# Shaping a minibinder for 5-carboxymethyl-2-hydroxymuconate Delta-isomerase

The binder covers two helical stretches of this bacterial isomerase, where small and nonpolar side chains lie among charged ones. It has 68 residues, with a leading loop and two helices reaching the target.

Target: MPHCILEYSSNIIDQPDYRALLLTIHDTLMQSGQFELADIKSRVIRHEQFLIGDGNPALAFVTCTLQLLAGRSDAVKTALAEALQQRLVAAFPRSLAQLQCSITVQLCDIHRASYQRKVGSTTP

Starting binder: QSLGISYPELARPLRDQLAAWREVLAEASEREGGEEMKRTASAAIPQILRSLAYYRRYYRRQARRQHQ

Computed backbone of the complex, before any changes:
């Protein structure tokens, strides 16, 4: 754990290098001191089909969900969310300037007692 | 042990973002009602510059470790 899920509507104008963006997100998470790099798992999902409000094509979204094990303080979680928000805002200048693009970050606490994890061999 | 991406591959999209924010800042500074976007751009530009500097140092450290 953690899992980072970056999602965006297909009308986003910016074309960031998403592998590079995910790397900057991993760096942001590492700077918090909360995680081990090898445990951070991220993905990007482009939503080809989406609807916002009444379907106005000028509306767009970018959203990032960080799933992390429960037990961290509100201060730690707020700092994580703020740092991630700054990274996302920086990555979408054209969409922010030319669309009504929302950028949101939310953290989801994962229930510790039910969490299951298995790690296979790291060598071939 | 590498990040799976080279410094040039990482830096290129960051420099593209920087150039785009500078354009956004210039446009927002020349019109009325652009203050929020101007603040957003003014915050994003230093963040991108700090990231470029950080990753340059990171890759230099990795190169030295491989030669020791």

One target patch runs from loop residue D17 along a helix through A20, L23, T24 and D27. The other includes Q86, R87, A90, P93 and L96. All structures and binding outcomes here are computed, not measured. Each candidate is compared with the reference, the best design so far, which is initially the starting binder.

## 1. I5L, A20F, W21S and Y54N

Together these replacements leave the ranking about level, and none is kept. The binder shifts, and its loop residue 5 trades target A20 and L23 for a graze of R19. In helix 1, F20 leaves target P93 and only brushes R94, while S21 loses tryptophan's contacts with target V89, A90, P93 and L96. In helix 2, N54 retains the hydrogen bond to target D27. New contacts from binder L14 to target A20 and L23 may offset the losses.

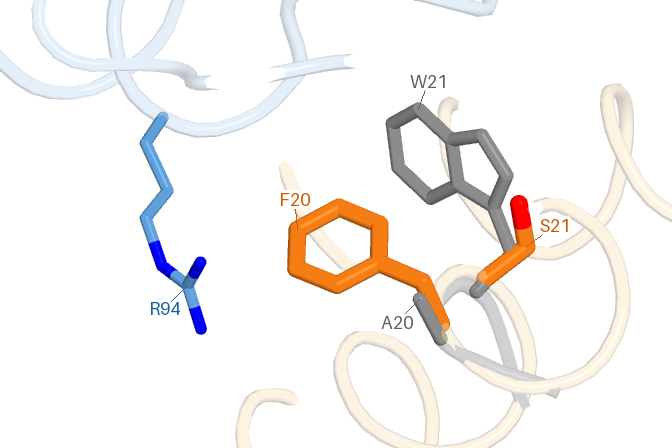
W21S and A20F near target R94, with the old binder overlaid on the new pose, old side chains gray, new ones orange and target residues blue. In every panel, a dashed line is a polar contact in that particular model; only those that persist from model to model count as bonds in the text.

## 2. Y55K

The candidate ranks lower and is dropped. Binder Y55, in helix 2, rests against target T24 and D27, whereas lysine forms a salt bridge with D27 and leaves T24. An exposed charge pair may repay little of the cost of shedding water, and binder I5 also loses target A20.

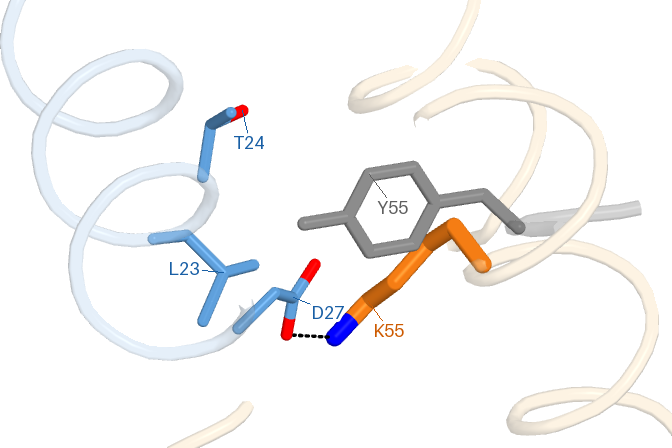
Y55K with target L23, T24 and D27.

## 3. L10Y

Predicted binding is weaker, so leucine stays. Binder L10, in helix 1, lies against target A20 and L23, but tyrosine holds only A20, and binder I5 loses that alanine. The rigid ring probably fits this nonpolar patch less well than an aliphatic chain.

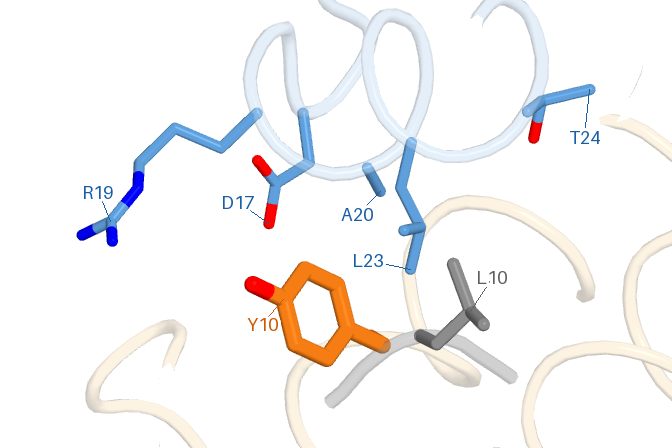
L10Y with target D17, R19, A20, L23 and T24.

## 4. Y55T

Predicted affinity is essentially unchanged, and the reference stands. The short threonine gives up target T24 and D27, but the pose shifts and binder Y7 and E9 reach target L23, perhaps compensating. Losing the ring is therefore unlikely to be the whole explanation for the lysine result.

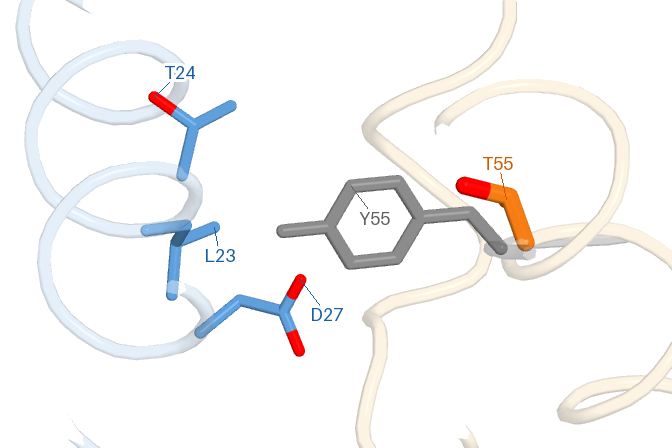
Y55T with target L23, T24 and D27.

## 5. L10M

This replacement is predicted to stabilize the complex and enters the reference. Methionine touches target A20 and L23 just as leucine does, while binder Y55 loses its packing against target D27. The contacts do not explain the gain, though a flexible, unbranched chain may settle more closely on the helix.

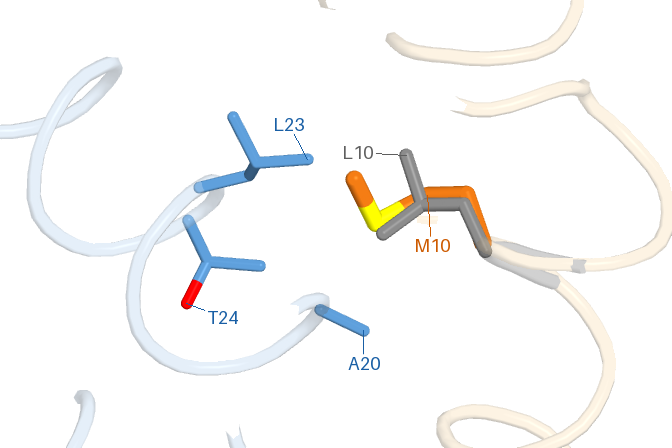
L10M with target A20, L23 and T24.

## 6. I5V

Predicted affinity falls, and the replacement is set aside. In the binder's loop, valine touches target L23, as isoleucine does. Nearby, binder G4 loses its backbone hydrogen bond to target R19, and M10 loses target A20. The shorter side chain may seat the loop less well in this setting.

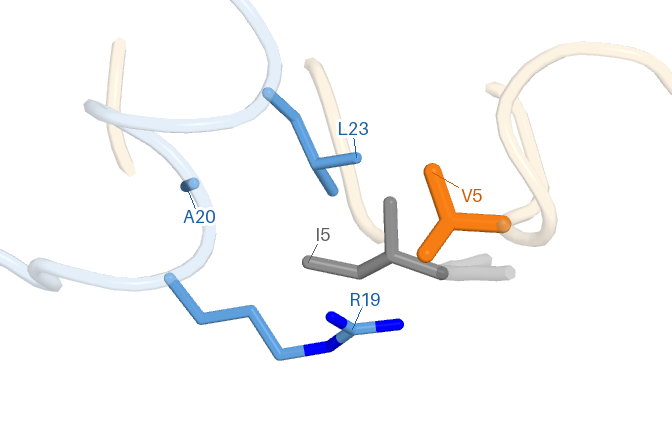
I5V with target R19, A20 and L23.

## 7. I48V

The candidate is predicted to bind worse, so isoleucine remains. Binder I48, in helix 2, presses against target A90, which valine hardly reaches, and binder A44 loses A90 too. Alanine protrudes so little that the binder probably needs the extra carbon to close the gap.

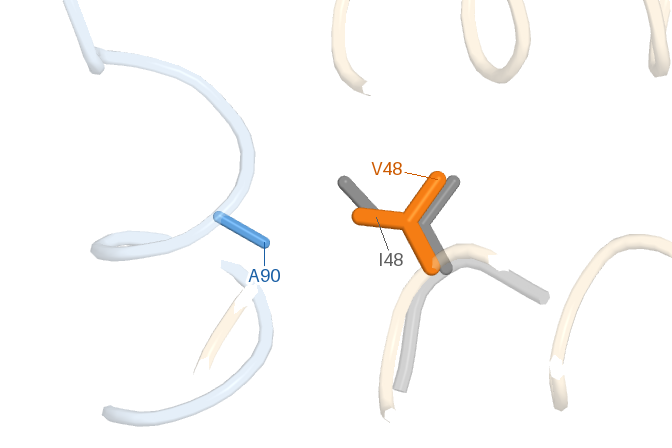
I48V with target A90.

## 8. Q47F

Predicted binding is stronger, and F47 joins M10 in the reference. In binder helix 2, glutamine touches target Q86 and hydrogen-bonds to its backbone. Phenylalanine forgoes that bond and spreads across Q86, R87 and A90. Covering alanine and the carbon stems of its polar neighbours plausibly outweighs the lost bond. Elsewhere, binder M10 moves from target A20 and L23 to T24.

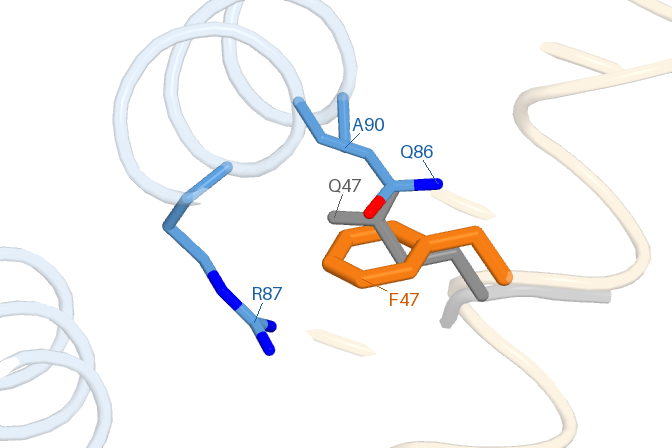
Q47F with target Q86, R87 and A90.

## 9. L3F

The ranking hardly moves, and leucine is retained. Binder L3, in the loop, now lies against target D27, and phenylalanine adds L23. However, binder Q17 loses target A90, and binder E23 loses a salt bridge to target R94, so gains and losses may cancel.

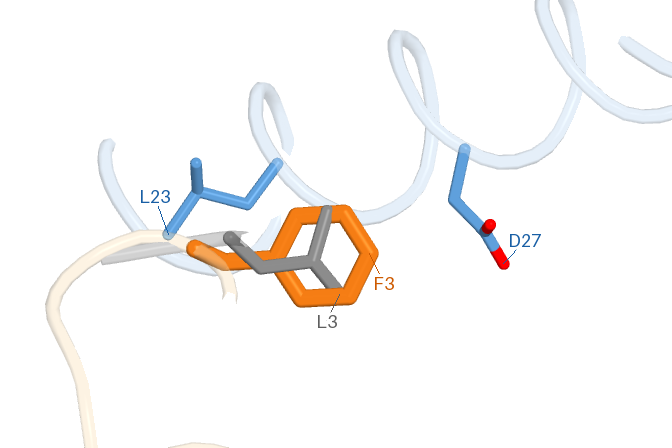
L3F with target L23 and D27.

## 10. Y55F

Predicted binding stays about the same, leaving the reference as it is. Binder Y55 here lies against target T24 and D27 and hydrogen-bonds to D27. Phenylalanine keeps the packing without the bond, suggesting that the hydroxyl adds little.

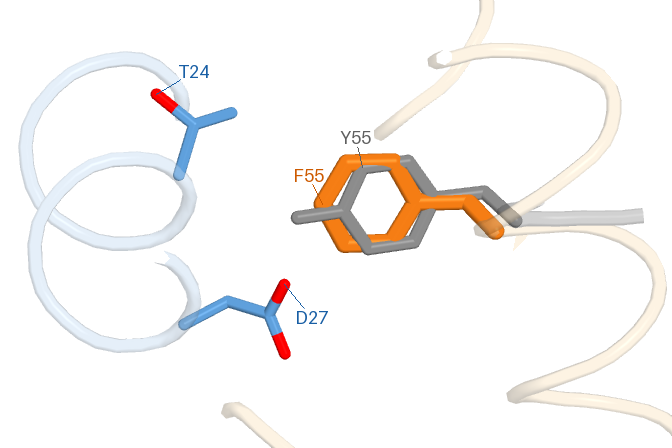
Y55F with target T24 and D27.

## 11. L3W, Q17L, F47V and S51I

This candidate ranks far lower and is discarded. In the reference, binder L3 meets target D27, Q17 in helix 1 meets A90 and A91, F47 covers Q86, R87 and A90, and S51 in helix 2 hydrogen-bonds to R87. The variant cannot be placed reliably, so its contacts are unknown. Removing both a ring and a hydroxyl beside target R87 could be costly, but no replacement can be singled out.

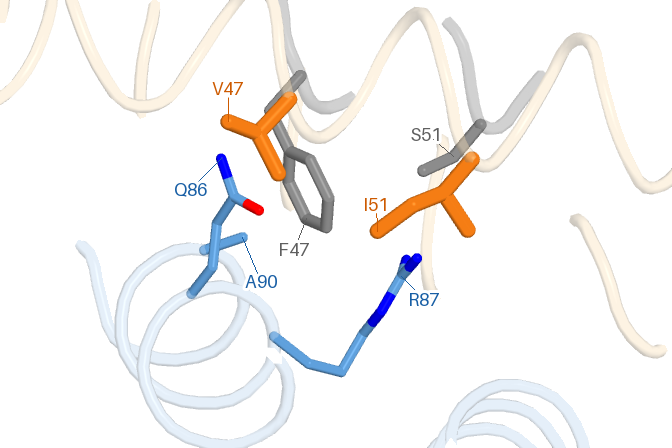
F47V and S51I overlaid on the earlier design's pose, with target Q86, R87 and A90.

## 12. F47G

Predicted affinity falls sharply, so F47 stays. Glycine has no side chain to cover target Q86, R87 and A90, and it may also loosen binder helix 2. Together with the gain over glutamine, this suggests that the broad nonpolar ring helps anchor the interface.

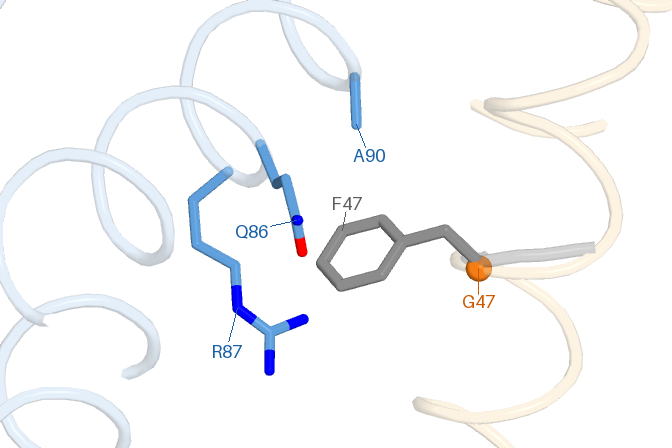
F47G with target Q86, R87 and A90.

## 13. P13R

The replacement is predicted to destabilize the complex greatly and is not adopted. Binder P13, in helix 1, touches target D17. Arginine preserves that contact and adds a salt bridge, while binder Q17 loses target A90. These changes do not account for so large a drop, though proline's rigidity may help shape the helix.

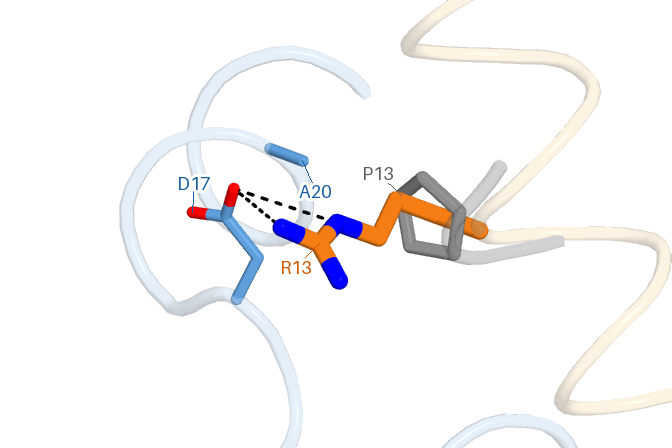
P13R with target D17 and A20.

## 14. S2R, I5V, P13H and L49E

The candidate is predicted to bind better, and all of its replacements enter the reference. Binder H13 extends proline's contact with target D17 to A20 and L21. V5 reaches target R19 and A20 as well as L23, and M10 regains A20 and L23. Neither R2 in the loop nor E49 in helix 2 holds a lasting target contact.

Fuller coverage around target A20 may explain the gain, but credit cannot be divided. Evidently proline is not indispensable, and I5V, unfavorable alone earlier, can belong to a higher-ranking combination.

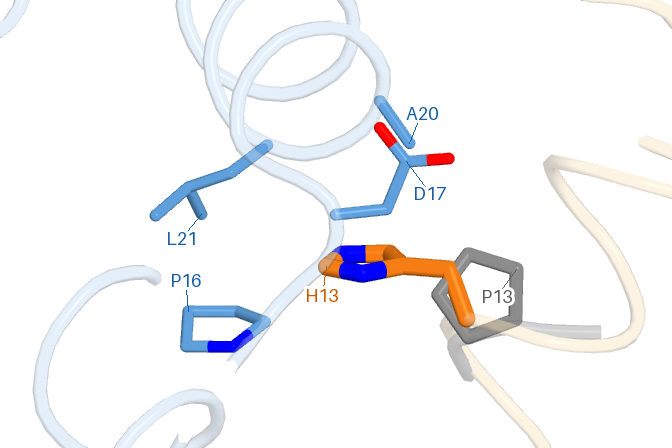
P13H with target P16, D17, A20 and L21.

## 15. M10Q

Predicted binding weakens, and methionine is kept. Binder M10 spans target A20, L23 and T24, whereas glutamine touches only A20 and hydrogen-bonds to its backbone. The side chains are similar in length, so the polar amide is the likely mismatch with this largely nonpolar patch.

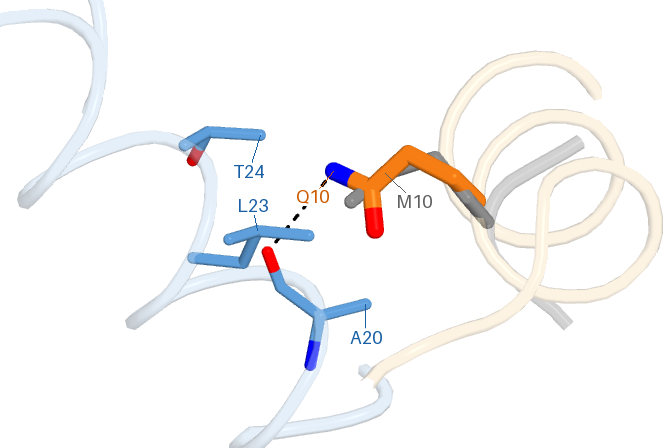
M10Q with target A20, L23 and T24.

## 16. G4F

The candidate ranks level with the reference and is not carried forward. Binder G4, in the loop, only skims target R19, while phenylalanine lies against it and makes a backbone hydrogen bond. Neighbouring L3 loses target L23, so the loop seems to exchange one foothold for another.

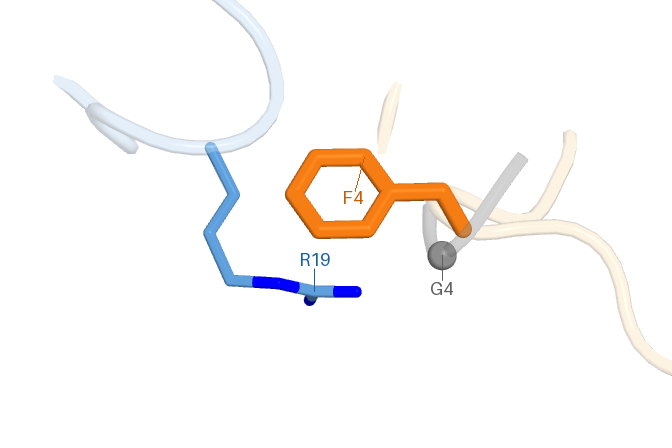
G4F with target R19.

## 17. M10S, Q17E, A20I and Y55W

Predicted binding is much weaker, and the reference holds. Binder S10 scarcely reaches methionine's partners, target A20, L23 and T24, and V5 loses R19 and A20. Binder E17 keeps target A91 and gains a salt bridge to R87, I20 adds R94 to P93, and W55 keeps D27 but leaves T24. Uncovering the patch around target A20 is a plausible cause, though these replacements are not tested separately.

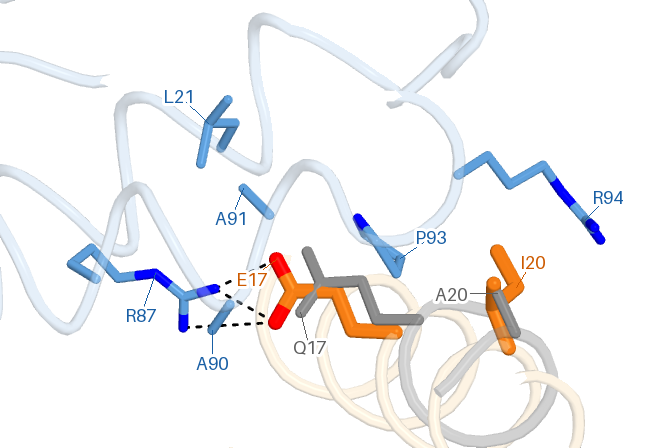
Q17E and A20I with target L21, R87, A90, A91, P93 and R94.

## The final design

Candidate 14 is the best overall, carrying S2R, I5V, L10M, P13H, Q47F and L49E. It ranks far higher than the starting binder, and its interface is predicted with confidence.

Final binder: QRLGVSYPEMARHLRDQLAAWREVLAEASEREGGEEMKRTASAAIPFIERSLAYYRRYYRRQARRQHQ

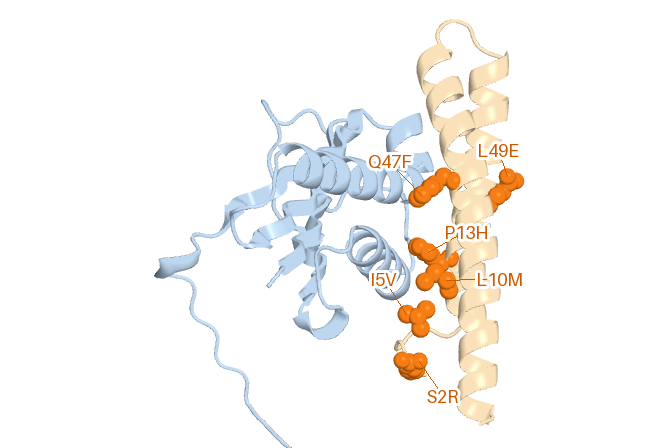
The final complex, with the target pale blue, the binder pale orange and side chains that differ from the start as orange spheres.

## What this target wants

The predictions favor close, largely nonpolar coverage of both patches. Over target A20, L23 and T24, binder position 10 does best with flexible methionine, flanked by L3, V5 and H13, though the last two gain their places only as part of a group. Around target A90, the favored side chains are an aromatic ring at binder position 47 and isoleucine rather than valine at 48.

Binder W21 covers target V89, A90, P93 and L96, binder V24 and M37 extend that coverage to A97, and S51 hydrogen-bonds to target R87. None is varied alone, so their individual value is uncertain. Binder positions 3, 4 and 55 each accept phenylalanine without a predicted gain.

The predictions argue against tyrosine or glutamine at binder position 10 and against shrinking 47 or 48. They also disfavor arginine at 13 and lysine at 55, even though each forms a salt bridge with a target aspartate.